The starting design was a 114-residue nanobody, modelled against a DNA-binding transcriptional regulator of the XRE family from Rhodobacterales. Structures and outcomes here were all computed, so every effect on binding should be read as a prediction. Residues are numbered sequentially along each chain, not by an antibody scheme.

Target: MRPDIILTPSDLAHVLKRRRKEFGVRQEELAGLFALSRFTVIAAESGEGDPKLSTVLKLVEALGLRLVAIPNVVADRLVLPDPPPPPPDHVDVDDADWEIGEGPQ

Starting nanobody: QVQLVESGGGLVQAGGSLRLSCAASGSVFSLNVLGWYRQAPGKQRELVAAITSTGSAGYADSVKGRFTLSRDNAKNTVYLQMNSLKPEDTAVYYCNVMPYRGYWGQGTQVTVSS

Predicted complex (target, then binder):
Amino acid sequence: MRPDIILTPSDLAHVLKRRRKEFGVRQEELAGLFALSRFTVIAAESGEGDPKLSTVLKLVEALGLRLVAIPNVVADRLVLPDPPPPPPDHVDVDDADWEIGEGPQ
Amino acid sequence: QVQLVESGGGLVQAGGSLRLSCAASGSVFSLNVLGWYRQAPGKQRELVAAITSTGSAGYADSVKGRFTLSRDNAKNTVYLQMNSLKPEDTAVYYCNVMPYRGYWGQGTQVTVSS
């Protein structure tokens, strides 16, 4: 598979949200573990904000990712292994986050 | 298949300390965020602490300041030092990779008497 290319806050938000759901943690849990506010995590995953670089780096590290700078010609040739399939009894994180209307208004 | 082995549980009086261990294979240890979870009888399993592959650690509010994660890279082992234990910390403790990719192990029982 090709790597995710992050060019906009929306691209970042998509990658962060997908990765958090793969971790099986709620936004509150991620925030509490790494000394971020719940609002900070929600905002980064919305794609509508402009998060500080320090916030981005904290989230990337917390989710087991790294930022790398790669020349475009190298990035075009990158192919990543397909992700392993989830186990048969995998239980997804409940999607009762901010955008479903269960968080504060 | 990832295998993680928890150990170090036991019976301790309130205010006491225990150190739990999570041993993993080298690649599991070096490439993954590792999480400690606990499950008390009749409750859902909860994440209490996590440590990144680079050594940054985070803690749930209920254990912050009392529990400390550390890594021993030579032994591919993460330690959870639990101080100032309370009866409310009584649970089976589990270690796992994040993102979760396997089954839970047997865990290690921690019992804190008052």
């Amino acid at each position: 598979m090709r790597p995710d290319i992050i060019l906009t806050p929306s691209d970042l938000a998509h990658v962060l949200k997908r990765r958090r759901k793969e971790f099986g943690v709620r936004q509150e849990e991620l925030a509490g573990l790494f000394a971020l506010s719940r609002f900070t995590v929600i905002a980064a995953e919305s794609g509508e904000g402009d998060p500080k670089l320090s916030t981005v780096l904290k989230l990337v590290e917390a989710l087991g990712l790294r930022l790398v700078a790669i020349p475009n010609v190298v990035a075009d040739r990158l192919v990543l292994p397909d992700p392993p399939p989830p186990p048969p009894d995998h239980v997804d994180v409940d999607d009762a986050d901010w955008e479903i209307g269960e968080g504060p208004q | 298949q990832v295998q993680l082995v928890e150990s170090g549980g036991g019976l301790v009086q309130a205010g006491g300390s225990l150190r739990l261990s999570c041993a993993a294979s080298g690649s599991v240890f070096s490439l993954n965020v590792l999480g400690w979870y606990r499950q008390a009888p009749g409750k859902q399993r909860e994440l209490v602490a996590a440590i990144t592959s680079t050594g940054s650690a985070g803690y749930a509010d209920s254990v912050k300041g009392r529990f400390t994660l550390s890594r021993d890279n030579a032994k591919n082992t993460v330690y959870l030092q639990m101080n100032s234990l309370k009866p409310e910390d009584t649970a089976v403790y589990y270690c796992n990779v994040m993102p979760y990719r396997g089954y839970w192990g047997q865990g290690t029982q921690v019992t804190v008497s008052s």

The nanobody sat mainly against helices of the target. Val33 in CDR1 and Met98 in CDR3 packed on target Phe23, while Pro99 lay against target Arg19, Glu22 and Phe23. In CDR2, Thr52, Thr54 and Ser56 hydrogen-bonded to target Glu61, and Thr52 also rested on target Phe34. Tyr59 made a backbone-to-backbone hydrogen bond with target Leu33. From the framework, Leu47 packed on that leucine and Lys64 bonded to the backbone of target Gly32. Tyr100 and Arg101 of CDR3 reached the target's proline-rich tail, at Pro87 and Pro84 respectively.

Each variant was made from the incumbent, the best design up to that point, and compared with it.

With A50K/T54Y in CDR2, the modelled interface deteriorated sharply, and no reliable pose emerged. Ala50 had grazed target Leu33 and Phe34, and Thr54 had bonded to target Glu61. A long, charged lysine may fit poorly beside those hydrophobic residues, but the tyrosine could also have contributed.

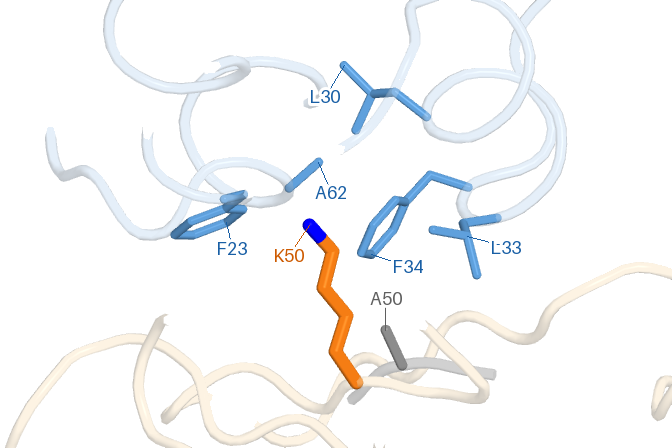
A50K near target Phe23, Leu33 and Phe34, with the old side chain gray, the new one orange and the target's residues blue. In every panel, a dashed line is a polar contact in that particular model; the text goes by what most predictions agree on, which may be fewer bonds.

P99W/Y100M in CDR3 gave a poorer predicted binder. Where the compact proline had fitted against target Arg19, Glu22 and Phe23, tryptophan only brushed Arg19, and Met100 found no steady partner. The pose shifted, binder Tyr103 took over the packing on target Pro87, and the bonds from binder Tyr59 and Lys64 disappeared.

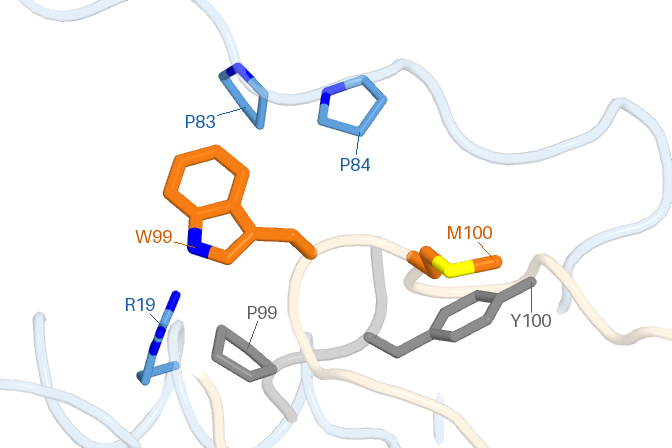
P99W/Y100M with target Arg19, Pro83 and Pro84, the old binder overlaid on the new pose.

R101L, also in CDR3, made the modelled interface deteriorate. Arginine had packed on target Pro84 and bonded to its backbone. Leucine, shorter and without a side-chain donor, kept no lasting contact, and the nanobody shifted.

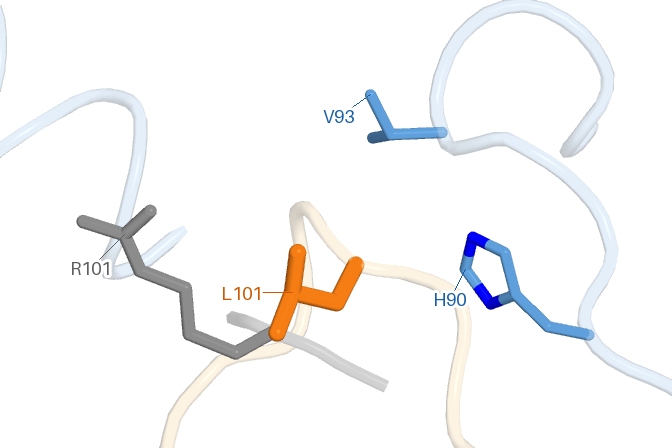
R101L with target His90 and Val93, the old binder overlaid on the new pose.

Y59N in CDR2 improved the modelled interface and became the incumbent. The backbone bond to target Leu33 was lost, and asparagine only skimmed target Gly32 and Leu33. These contacts did not explain the gain.

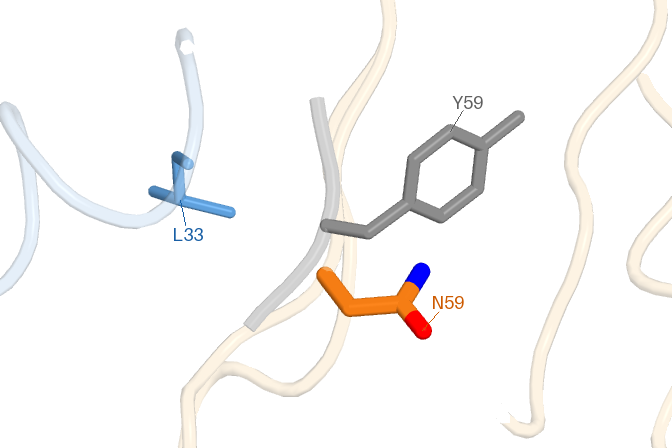
Y59N beside target Leu33.

T52R in CDR2 was a much poorer predicted binder. Arginine still packed on target Phe34 and Glu61, and replaced threonine's hydrogen bond to the glutamate with a salt bridge. However, the pose moved. Binder Thr54 and Ser56 lost their bonds to Glu61, and binder Val33 left target Phe23 for Glu61. New contacts from binder Leu31 to target Arg66 and binder Leu47 to target Leu33 did not compensate. The longer side chain probably gained its charge pair at the expense of the surrounding fit.

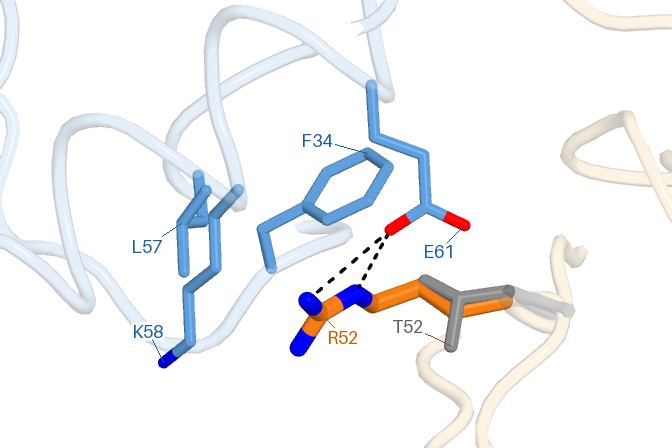
T52R with target Phe34, Leu57, Lys58 and Glu61, the old binder overlaid on the new pose.

Y100P left the modelled interface about level, and the incumbent stayed. Proline kept the packing on target Pro87 and added target His90. Binder Gly102 gained a backbone bond with target Pro85 and binder Tyr103 packed on target Pro88, but binder Arg101 came close to target Arg19. Repulsion between those positive charges may have offset the gains.

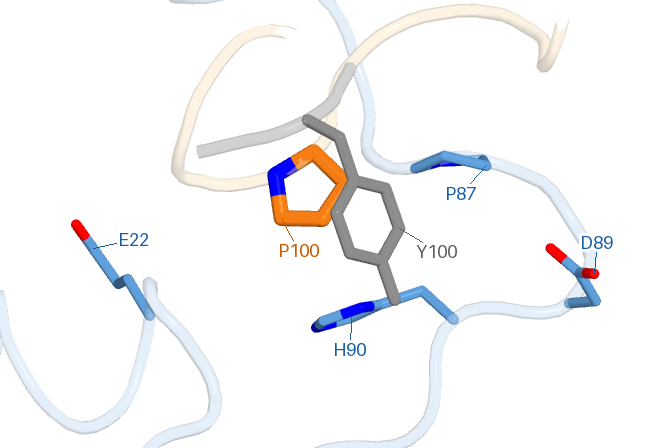
Y100P near target Glu22, Pro87, Asp89 and His90.

After G58W in CDR2, the modelled interface deteriorated severely, with no dependable placement of the nanobody. Glycine had lightly touched target Leu33. Having no side chain, it lets backbones approach closely, and there was probably no room for tryptophan's rings.

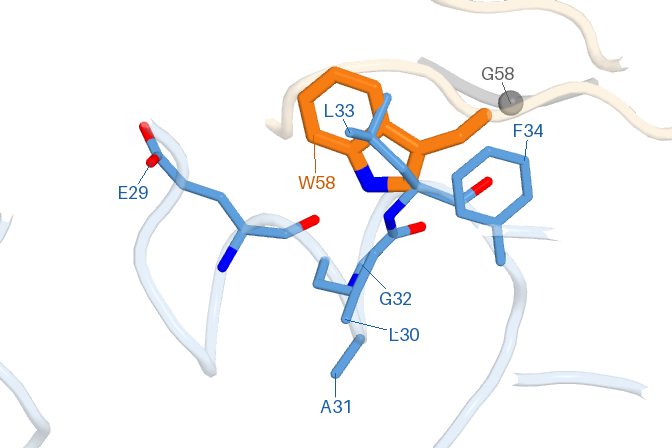
G58W beside target Glu29 through Phe34, the variant overlaid on the earlier design's pose.

M98W/Y100L in CDR3 produced a far poorer predicted binder. Methionine had packed on target Phe23, whereas tryptophan lay against target Val25, Leu30, Leu33, Phe34 and Ala62. Leu100 made only glancing contact with target Pro87 and Asp89. In the shifted pose, binder Ser53 bonded to target Glu61, but Thr52 and Ser56 no longer did, and binder Val33 lost Phe23. Broader hydrophobic contact seemed not to repay the disruption, though neither change was tested alone.

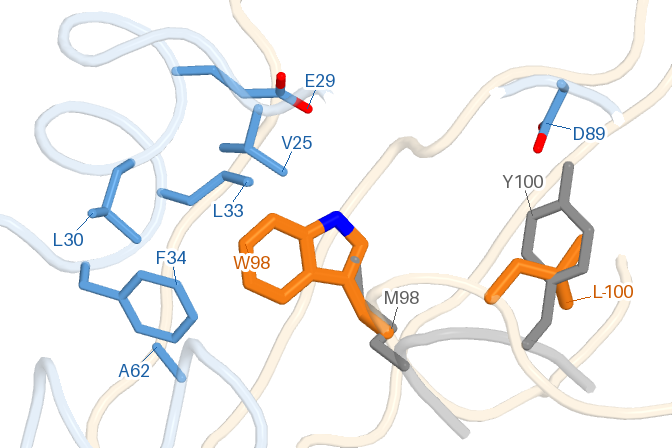
M98W/Y100L with target Val25, Leu30, Leu33, Phe34, Ala62 and Asp89, the old binder overlaid on the new pose.

T54L/R101S, spanning CDR2 and CDR3, was a better predicted binder, and both changes joined Y59N in the incumbent. Leu54 packed on target Glu61 instead of hydrogen-bonding to it. Ser101 gave up arginine's packing on target Pro84 and just grazed Pro87. Evidently neither old contact was indispensable. A small polar residue may suit position 101 better than leucine had, but the credit could not be divided between the changes.

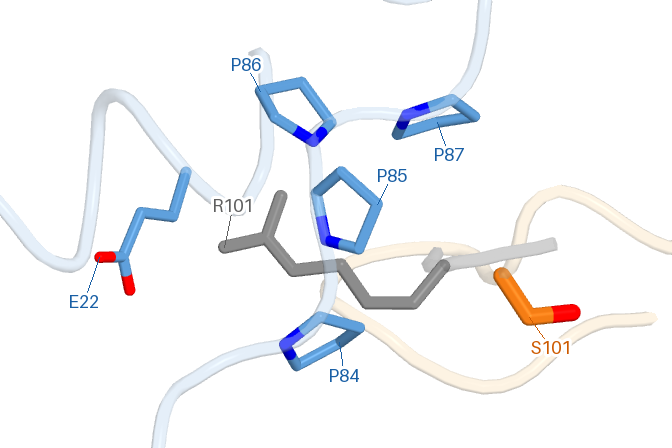
R101S near target Glu22 and Pro84 through Pro87.

G58N caused a steep deterioration of the modelled interface. In this incumbent, Gly58 made a backbone-to-backbone bond with target Leu33. Asparagine instead packed on that leucine and bonded to the backbone of target Gly32, while binder Tyr100 lost a bond to the backbone of target Asp89. Even a modest side chain seemed to spoil the close approach.

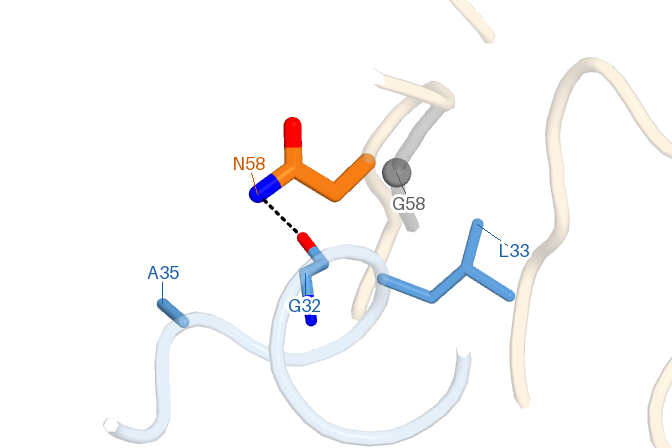
G58N beside target Gly32, Leu33 and Ala35.

Y100F yielded a poorer predicted binder. The incumbent's Tyr100 packed on Pro87, Asp89 and His90 in the target's tail and bonded to the backbone of Asp89, His90 and Val91. Phenylalanine retained only the Pro87 packing, although binder Leu47 gained contact with target Leu33. Since the two side chains differ only by a hydroxyl, that group probably helped hold the tail.

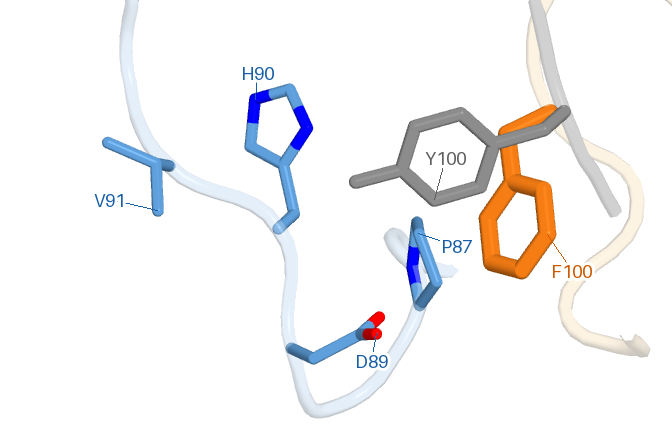
Y100F with target Pro87, Asp89, His90 and Val91.

The modelled interface deteriorated greatly with N59H/P99Y. In CDR2, histidine skimmed target Gly32 and Leu33 much as asparagine had. In CDR3, Tyr99 kept target Arg19 and Glu22 but exchanged Phe23 for Pro84. Binder Tyr100 and Trp104 lost their bonds to target Asp89, while binder Lys64 regained its bond to Gly32. The altered contacts pointed toward position 99, without isolating it.

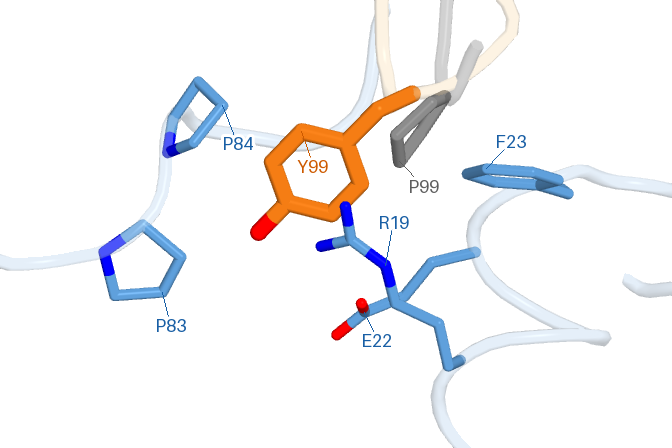
P99Y with target Arg19, Glu22, Phe23, Pro83 and Pro84.

T52Y/Y100S was a far poorer predicted binder, for which no credible pose was found. It put a large ring where threonine had fitted against target Phe34 and Glu61, and removed the ring that lay along the target's tail. Either could have been responsible.

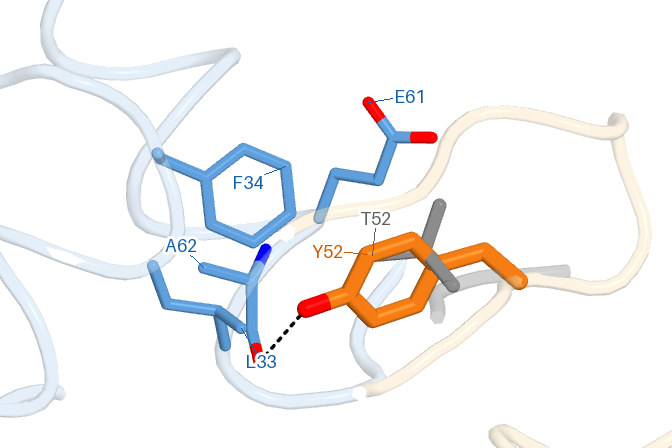
T52Y near target Leu33, Phe34, Glu61 and Ala62.

L54N/Y100N made little difference to the modelled interface and was not carried forward. Asn54 packed on target Glu61 as leucine had. Asn100 made fewer contacts than tyrosine, but packed on target Pro87 and hydrogen-bonded to Asp89. That polar link, which phenylalanine had lacked, may have been enough, although the change at 54 could have masked a cost.

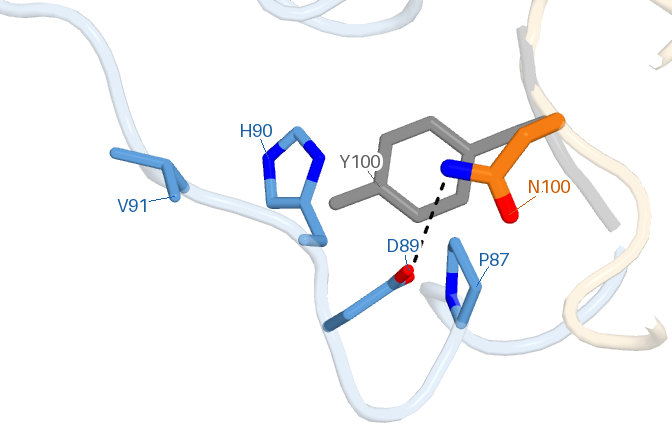
Y100N with target Pro87, Asp89, His90 and Val91.

For L31D/P99N, the modelled interface deteriorated. Leu31 in CDR1 had brushed target Arg66, and aspartate formed no steady contact despite its complementary charge. Asn99 kept target Glu22 and Phe23 but lost Arg19, and binder Tyr100 and Trp104 again let go of target Asp89. Proline's rigid ring may have helped set the shape of CDR3.

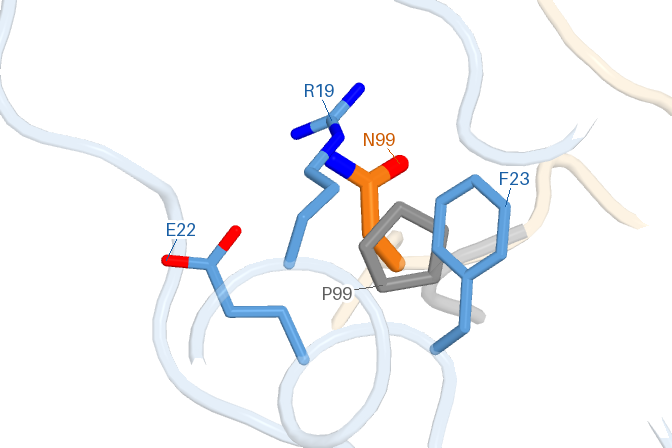
P99N beside target Arg19, Glu22 and Phe23.

G58H/Y100R gave a much poorer predicted binder, with no trustworthy pose. Arginine replaced the tyrosine that bonded to the target's tail, and histidine added bulk beside target Leu33. Given the earlier single changes at 58, the histidine alone might have accounted for this.

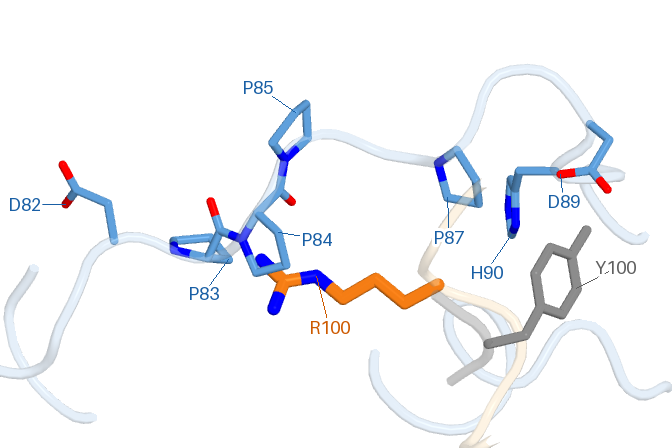
Y100R along the target's tail between Asp82 and His90, the variant overlaid on the earlier design's pose.

V33Y in CDR1 brought a large deterioration of the modelled interface and left the pose unresolved. Valine had packed on target Phe23, and the much larger tyrosine probably could not fit in its place.

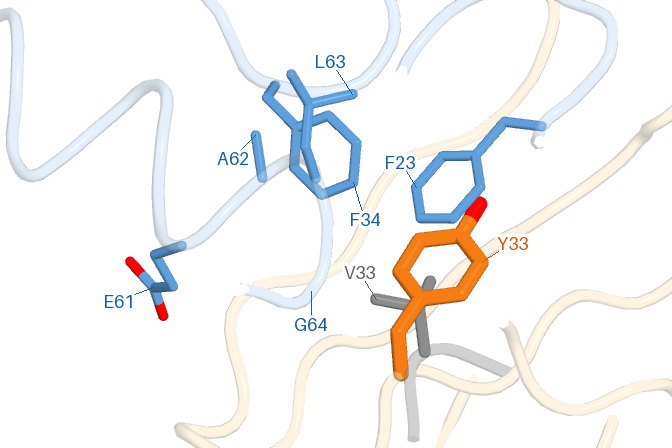
V33Y near target Phe23, Phe34 and Glu61 through Gly64.

T52K/M98F was a markedly poorer predicted binder, again without a reliable pose. Lysine replaced the short threonine at target Phe34 and Glu61, and a rigid ring replaced the flexible methionine on target Phe23. Both may have crowded the interface, as earlier enlargements at these positions had suggested.

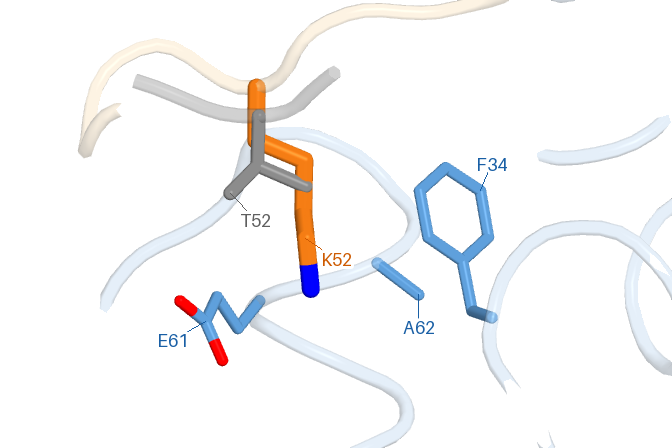
T52K with target Phe34, Glu61 and Ala62.

The best design overall carried T54L/Y59N/R101S. It was a far better predicted binder than the start, although its modelled interface was only moderately certain.

Final nanobody: QVQLVESGGGLVQAGGSLRLSCAASGSVFSLNVLGWYRQAPGKQRELVAAITSLGSAGNADSVKGRFTLSRDNAKNTVYLQMNSLKPEDTAVYYCNVMPYSGYWGQGTQVTVSS

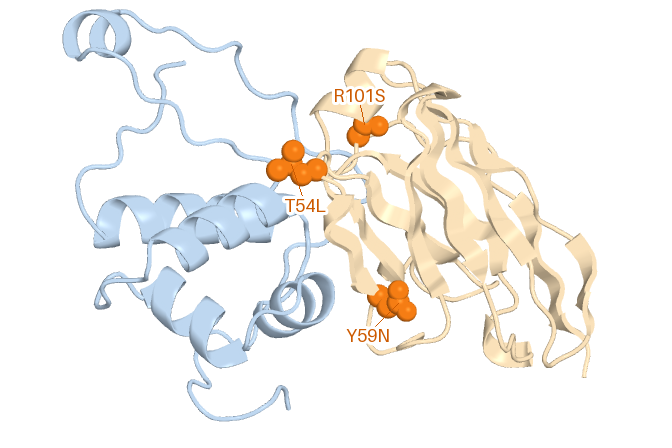
The whole final complex, with the target pale blue, the binder pale orange and the side chains that differ from the start as orange spheres.

Against this target, the predictions favored a close fit to the helices. Target Phe23 was best met by nonpolar side chains of modest size, binder Val33, Met98 and Pro99, with the proline also covering target Arg19 and Glu22. Target Glu61 was suited by short hydroxyl-bearing residues, binder Thr52 and Ser56, while position 54 could simply pack against it. Target Leu33 called for glycine at binder position 58, allowing a backbone bond, and the neighboring position 59 did better with asparagine than tyrosine.

At the target's tail, the predictions favored a residue at binder position 100 that could both pack on Pro87 and hydrogen-bond around Asp89, as tyrosine did. The framework supported it, with Arg45 forming a salt bridge and Trp104 a hydrogen bond to target Asp89, and serine was accommodated at 101. They disfavored any side chain tried at 58, bulk at 33, long or large residues at 52 and, less certainly, aromatic rings at 98 or replacements for Pro99. A new salt bridge or wider hydrophobic patch was no advantage in the models when it came with a disturbed fit around target Phe23 and Glu61.